The protein component of ribonuclease P from Candidatus Uhrbacteria posed a mixed chemical problem. The site combined aromatic and aliphatic side chains, which tend to shelter from water, with lysines, arginines and glutamates, which are costly to bury without polar partners. The binder was a 126-residue nanobody.

Target sequence: MLSAENRLRKKKDFEILFAKGKNVFDTLYGVRFRKNMLPVSRFAFVVGTKVSKSAVVRNRIRRRLREIIRHRIFSLESGYDVAFIARVEAKNASFHVLEERMDALLKKTPFLKKDV

Starting nanobody: EVQLLESGGGLVQAGDSLRLSCAASGRTFILEAMGWFRQAPGKEREFVAAIDWSDGSTYYADSVKGRFTISRDNAKNTVYLQMNSLKPEDTAIYYCAAMIFLLDGWYLNPVYYDYWGQGTQVTVSS

Structure prediction before any mutation:
Amino acid sequence: MLSAENRLRKKKDFEILFAKGKNVFDTLYGVRFRKNMLPVSRFAFVVGTKVSKSAVVRNRIRRRLREIIRHRIFSLESGYDVAFIARVEAKNASFHVLEERMDALLKKTPFLKKDV
Amino acid sequence: EVQLLESGGGLVQAGDSLRLSCAASGRTFILEAMGWFRQAPGKEREFVAAIDWSDGSTYYADSVKGRFTISRDNAKNTVYLQMNSLKPEDTAIYYCAAMIFLLDGWYLNPVYYDYWGQGTQVTVSS
């Protein structure tokens, strides 16, 4: 589970992220991201009703995405607000496929730490 | 990237009809919705109409229901706004907008639209 300081929760912060953030895409996801003025990065995981009308299914997908990012938190730069948005194609993807595609997506972003 | 090009604006008289077009080009396969906003002089940009890309559902501002119709041509990646029974209060710059992710109610809020056209002027004289 991500710690509370790493959760993007406030509506205003979320709206600013969508108004001013940059996008990167994959077949299963989009990501919206933006530098913030904080010593930490904050993450949101968005699964809309177009992915599934079942709240149980949407919550399961959100939990899987949180797990994937939680395991990678030390590989990610601080100082970003980030939203991961599931596309319809994520509904039936296995956890392994969700992980593989997330790793591919993160390589396209500026908030994945480079090997040093 | 996605580019939006509006056309069809102009000067008309009250009661006339006008049809706006918005052609989308580029990576249009990422879009989940398109819509129209308008901005009258001295006012904030306001929602007019939107269409869901996947199921064709349409949404309208109360002020235009029954007079305006949004539609799309999937083969041409184009949306249309048919504006009937135009009134002077419909005078505004009309902006086409496109949204990558459509969630519940997001079509109303311009902050969730990722791409915008340059706008086309519609002027309705009495």
């Amino acid at each position: 589970m991500l710690s509370a300081e790493n959760r993007l929760r406030k509506k205003k912060d979320f709206e600013i992220l969508f108004a001013k953030g940059k996008n990167v895409f994959d077949t299963l996801y989009g990501v919206r991201f933006r530098k913030n003025m904080l010593p930490v990065s904050r993450f949101a995981f968005v699964v809309g009703t177009k992915v599934s009308k079942s709240a149980v299914v949407r919550n399961r997908i959100r939990r899987r995405l949180r797990e994937i990012i939680r395991h990678r938190i030390f590989s990610l730069e601080s100082g970003y607000d980030v939203a991961f948005i599931a596309r319809v194609e994520a509904k039936n993807a296995s956890f392994h496929v969700l992980e593989e595609r997330m790793d591919a997506l993160l390589k396209k972003t500026p908030f994945l730490k480079k090997d040093v | 990237e996605v580019q939006l090009l509006e056309s069809g604006g102009g000067l008309v008289q009250a009661g006339d009809s006008l049809r706006l077009s918005c052609a989308a080009s580029g990576r249009t396969f990422i879009l989940e919705a398109m819509g129209w906003f308008r901005q009258a002089p001295g006012k904030e940009r306001e929602f007019v109409a939107a269409i869901d890309w996947s199921d064709g559902s349409t949404y309208y501002a109360d002020s235009v229901k029954g007079r305006f119709t949004i539609s799309r041509d999937n083969a041409k990646n184009t949306v249309y706004l048919q504006m009937n029974s135009l009134k002077p209060e419909d005078t505004a710059i009309y902006y086409c907008a496109a949204m990558i992710f459509l969630l519940d109610g997001w079509y109303l809020n311009p902050v969730y639209y990722d791409y915008w056209g340059q706008g086309t002027q519609v002027t309705v004289s009495s």

All structures and binding effects here came from computation, not measurement. Numbering runs sequentially along each chain, not by an antibody scheme. Every change was made to the binder, on the running best.

## Variant 1: R27→F/Y112→F

R27 in CDR1 grazed target F25, and Y112 in CDR3 rested against target F18. With both replaced by phenylalanine, predicted binding stayed flat. F27 made no steady contact, while F112 still met target F18, suggesting that the tyrosine hydroxyl mattered little.

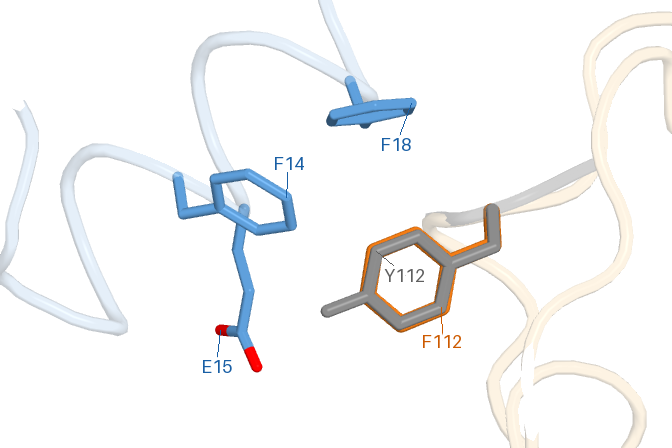
Y112→F near target F14, E15 and F18, with the old side chain gray, the new one orange and target residues blue. These views use one predicted model apiece and draw its polar contacts as dashes; the text counts only contacts that most of the models share.

## Variant 2: L102→Q/L103→W

In CDR3, L102 lay against target K50, and L103 against target V46 and G48. This variant's predicted affinity sank below the running best. No reliable pose emerged, so contacts could not explain the loss, although tryptophan may have been too bulky.

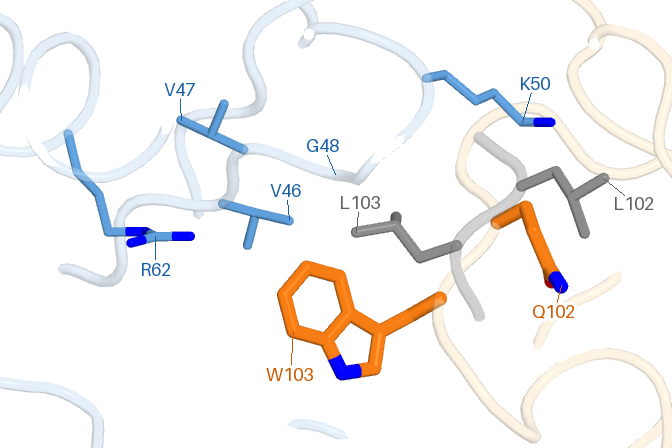
L102→Q/L103→W near target V46, G48 and K50.

## Variant 3: F101→W/L102→F

F101 in CDR3 sat on target G30 and I85, and L102 on target K50. After both were enlarged, the modelled binder held on about as tightly as the running best. W101 also reached target F18 and F25, but F102 only brushed K50, so a gain and a loss may have cancelled.

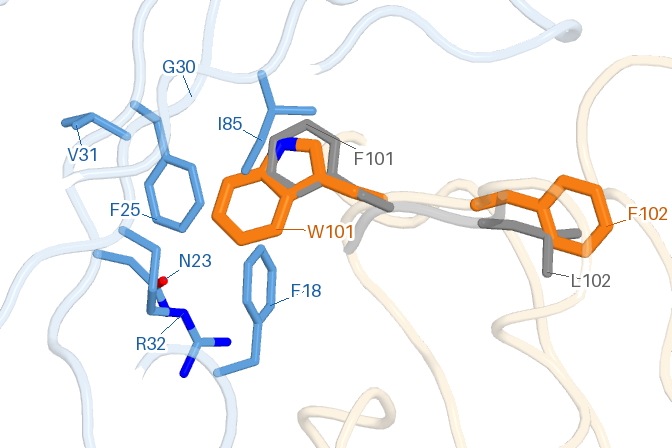
F101→W/L102→F with target F18, F25, G30 and I85.

## Variant 4: F101→R/D104→L

F101 covered target G30 and I85, while D104, also in CDR3, hydrogen-bonded to target T49. Set against the running best, this variant was predicted to be a far weaker binder. It had no dependable pose. Putting charge on a nonpolar patch or removing a hydrogen bond could each have contributed.

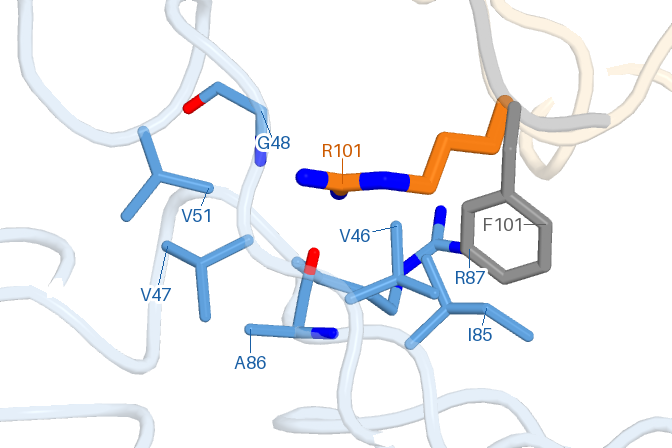
F101→R laid onto the earlier design's pose, near target V46, I85 and R87.

## Variant 5: R27→I

R27 made only glancing contact with target F25. With isoleucine there, computed binding stayed level. I27 settled against F25, but binder I100 lost its contact with that ring, so one nonpolar contact apparently replaced another.

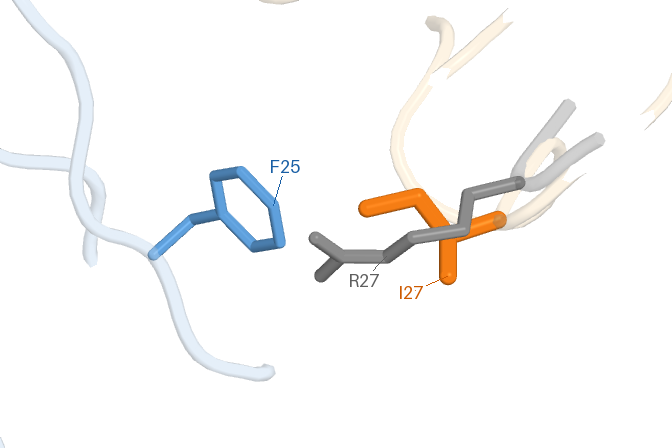
R27→I beside target F25.

## Variant 6: L102→I

L102 leaned on target K50. The variant's expected affinity remained level with the running best. I102 kept that contact, suggesting that the lysine's hydrocarbon stem accepted either branching pattern.

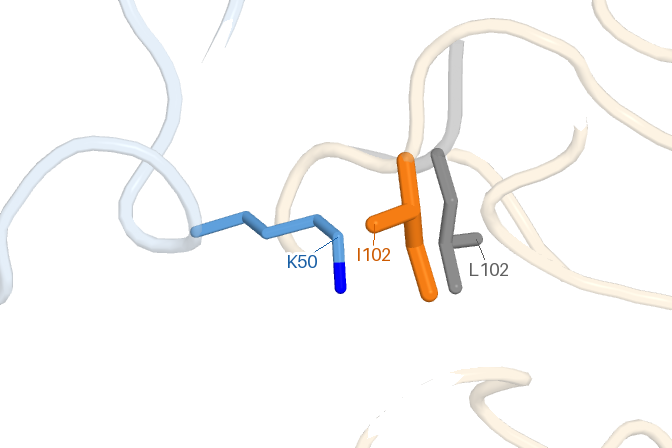
L102→I beside target K50.

## Variant 7: I100→V/D114→N

In CDR3, I100 touched target F25, and D114 formed a salt bridge with target R32. After both changes, the binder was predicted to hold on about as tightly as before. V100 still reached F25, while N114 merely skimmed target F18, N23 and R32. The salt bridge seemed dispensable here, perhaps because water competed for its charges.

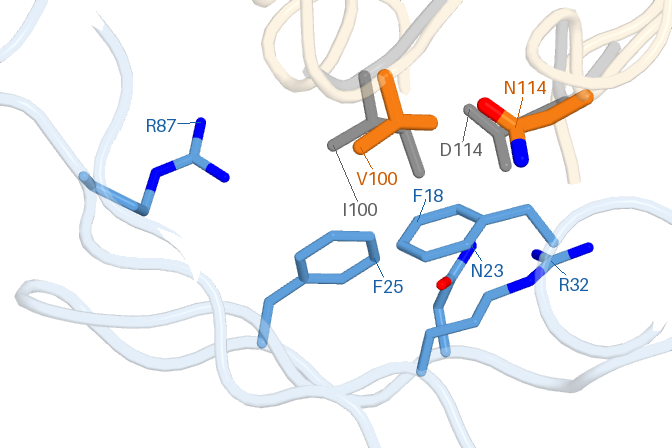
I100→V/D114→N with target F18, N23, F25 and R32.

## Variant 8: L102→Y

Tyrosine replaced the leucine lying against target K50. Compared with the running best, still the starting design, this was an equivalent binder in the model. Y102 scarcely reached K50, implying that close packing there contributed little.

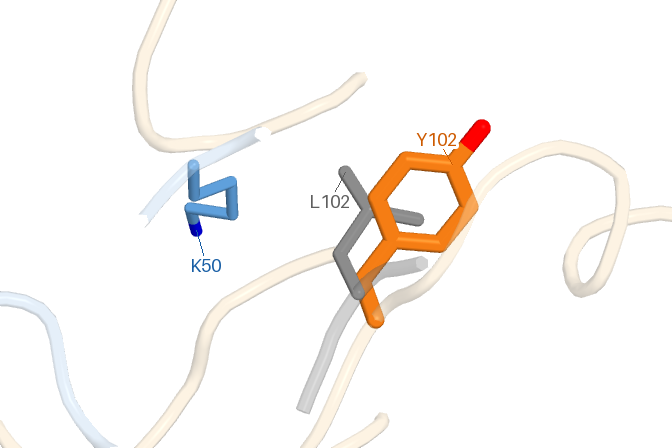
L102→Y beside target K50.

## Variant 9: S54→R/W106→R

S54 in CDR2 hydrogen-bonded to target K50, and W106 in CDR3 lay against target F14 and F18. With arginine at both positions, predicted binding went up, and both changes were carried forward.

R54 formed a salt bridge with target E89, despite the nearby positive charge of target R87. R106 kept only the F14 contact, and binder L103 shifted from target V46 to F18. Binder E32 also paired with target R87, and binder Y59 hydrogen-bonded to K50. The new polar contacts plausibly helped, but neither change was tested alone.

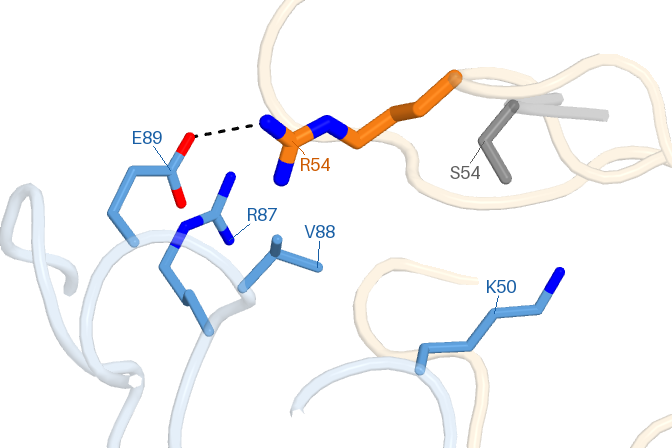
S54→R with target K50, R87, V88 and E89.

## Variant 10: F101→G

F101 now touched target F25, G30 and I85. With glycine there, computed affinity fell far below the running best. The binder adopted a different pose, with G101 just grazing target H96. The ring had probably anchored CDR3, and glycine's flexibility may have compounded its loss.

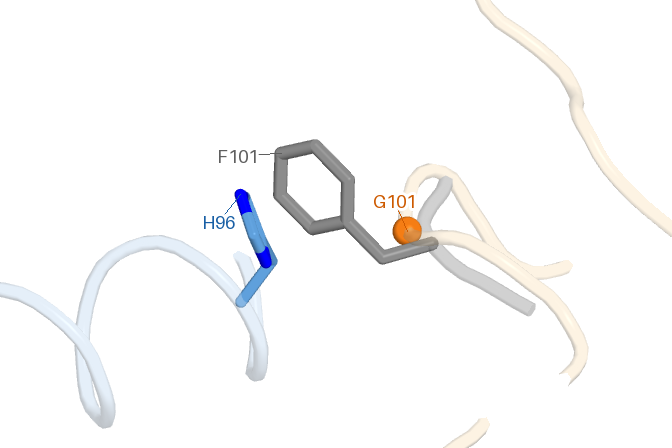
F101→G near target H96, with the old binder laid onto the new pose.

## Variant 11: L103→F

L103 nestled against target F14 and F18. After L103→F, the modelled binder held on more loosely than the running best. F103 kept both contacts and added target V46 and I85, but binder Y59 lost its hydrogen bond to target K50. The larger side chain may have displaced its neighbours: touching more residues need not mean fitting better.

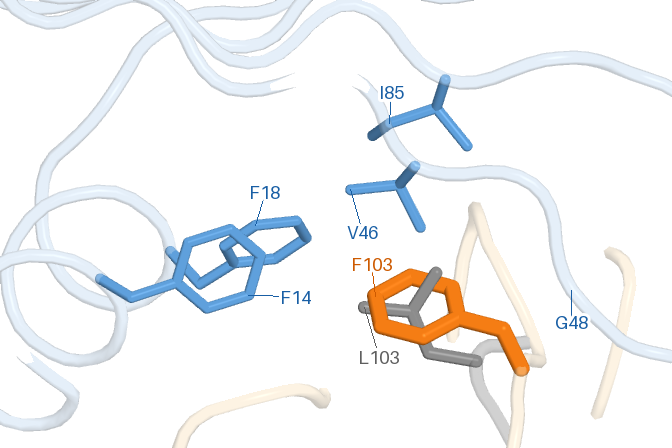
L103→F among target F14, F18, V46 and I85.

## Variant 12: D52→N

D52 in CDR2 formed a salt bridge with target K50. Its amide counterpart made a weaker predicted binder than the running best. N52 found no steady partner, binder D55 and Y59 lost their bonds to K50, and binder E32 switched from target R87 to K50. The likely problem was giving up an interaction at position 52 without supplying another there.

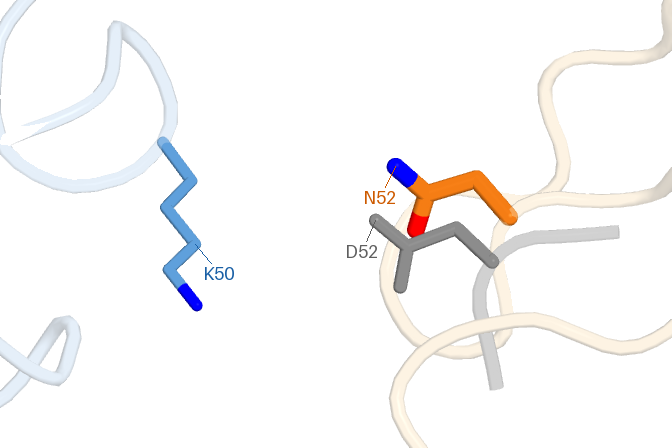
D52→N beside target K50.

## Variant 13: I100→P

I100 rested on target F25. When proline took its place, predicted binding rose, and the change joined the running best. P100 kept the F25 contact, and binder D114 gained a hydrogen bond to target N23, though binder Y59 lost its bond to target K50. Proline restricts the backbone and may have held CDR3 in a suitable shape.

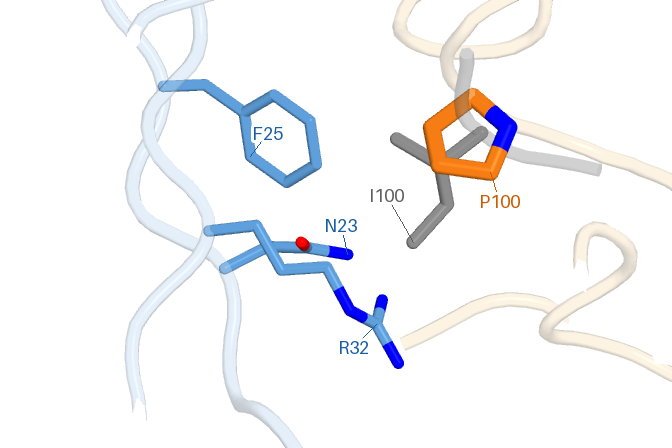
I100→P with target N23, F25 and R32.

## Variant 14: R54→K

R54 touched target V88 and paired with target E89, close to target R87. The lysine variant's computed affinity stayed level with the running best. K54 hardly reached E89, and binder D55 lost its salt bridge to target K50. The contacts did not explain the tie, though a long, positive side chain may have sufficed.

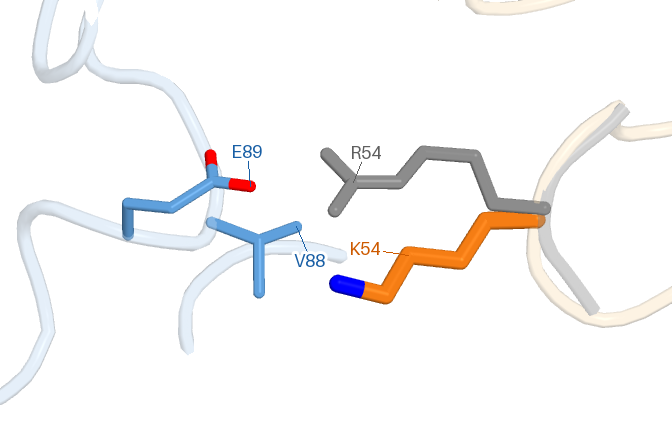
R54→K near target V88 and E89.

## Variant 15: F101→M/D104→L

F101 contacted target F25, G30 and I85. D104 lay against target G48 and T49, hydrogen-bonding to the threonine's backbone and side chain. After both changes, the binder was predicted to hold on far more loosely, and no trustworthy pose remained. Both variants containing D104→L suffered badly, but both also removed the ring of F101, so the aspartate's own importance stayed unresolved.

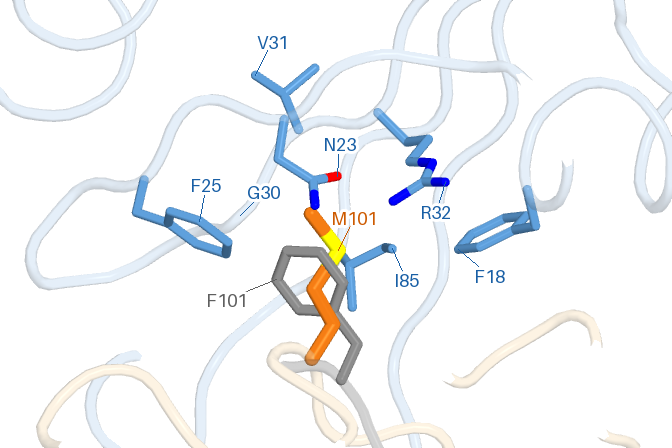
F101→M with target F18, F25, G30 and I85.

## Variant 16: D52→Y

D52 still paired with the charge of target K50. Set against the running best, the tyrosine variant was a stronger predicted binder, and it was carried forward. Y52 and binder D55 packed against K50, binder S57 hydrogen-bonded to it, and binder F29 gained a backbone hydrogen bond to target R87. Unlike asparagine, tyrosine probably repaid the lost salt bridge by offering the lysine a broad aromatic surface.

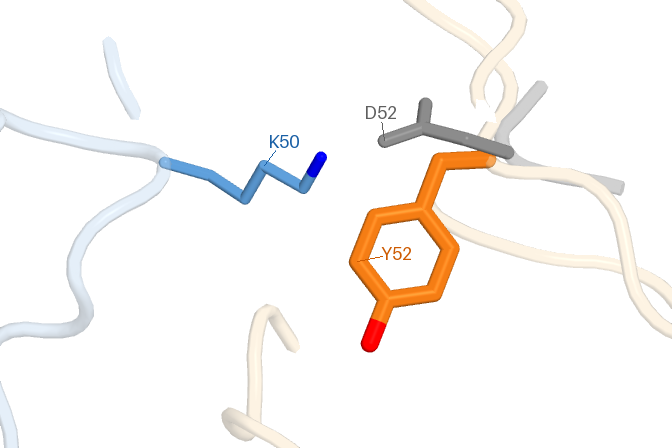
D52→Y beside target K50.

## Variant 17: R54→F

R54 lay near target R87, touching target V88 and bridging to E89. With phenylalanine there, modelled binding went down. F54 turned to target K50, binder Y52 and D55 stopped packing against that lysine, and binder I30 lost its backbone hydrogen bond to R87. The new ring seemingly competed for a partner that was already well surrounded.

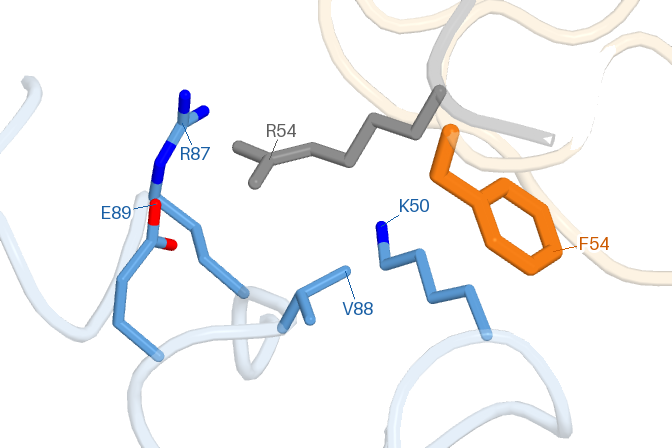
R54→F with target K50, R87, V88 and E89.

## Variant 18: I30→R/L31→I

In CDR1, I30 touched target F25 and made a backbone hydrogen bond to target R87, while L31 had no steady contact. This variant's predicted affinity roughly matched the running best, which was retained. R30 still lay against F25, probably through its hydrocarbon stem. I31 remained uninvolved, and binder F29 lost its backbone bond to R87.

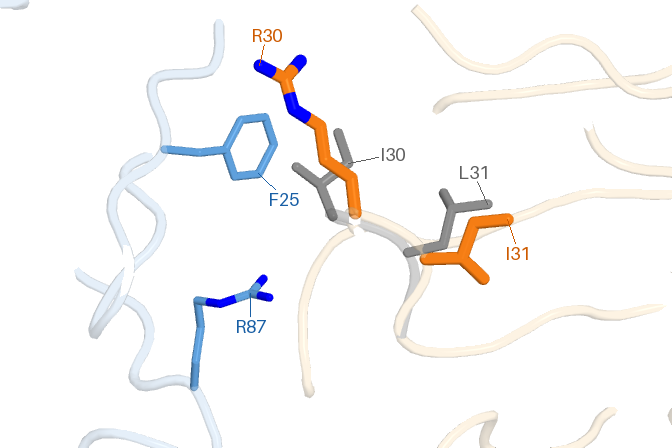
I30→R/L31→I near target F25 and R87.

## The overall best

Variant 16 was the best design, carrying D52→Y/S54→R/I100→P/W106→R. It was predicted to bind far better than the start, with a confidently modelled interface.

Final nanobody: EVQLLESGGGLVQAGDSLRLSCAASGRTFILEAMGWFRQAPGKEREFVAAIYWRDGSTYYADSVKGRFTISRDNAKNTVYLQMNSLKPEDTAIYYCAAMPFLLDGRYLNPVYYDYWGQGTQVTVSS

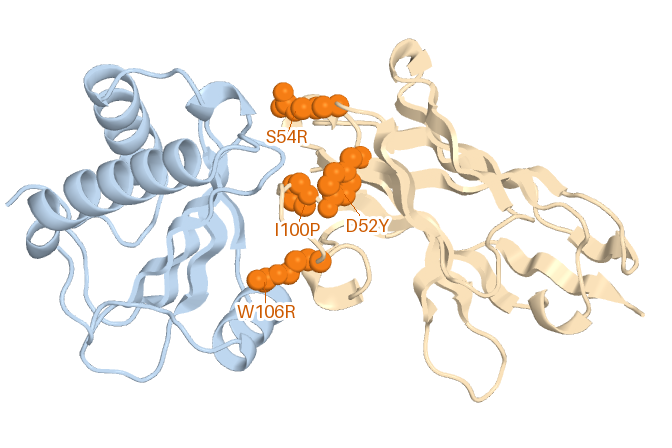
The final complex, with the target pale blue, the binder pale orange and side chains differing from the start as orange spheres.

## What this target wanted

The predictions favored a nonpolar CDR3 core: an aromatic ring at binder position 101 over target F25, G30 and I85, leucine at 103 against target F18 and I85, and proline at 100 beside F25. Binder D104 hydrogen-bonded to target T49 and seemed prudent to keep.

Around the charged residues, they favored binder Y52 against target K50, supported by binder D55 and S57, and arginine or lysine at 54 near target E89. Binder F29, I30 and E32 engaged target R87. Binder R106 had no steady final contact, and its separate value was unknown. Positions 27, 30, 31, 102, 112 and 114 tolerated changes without predicted gain.

The predictions argued against stripping the ring from 101, enlarging 103, placing asparagine at 52 or putting a competing aromatic at 54.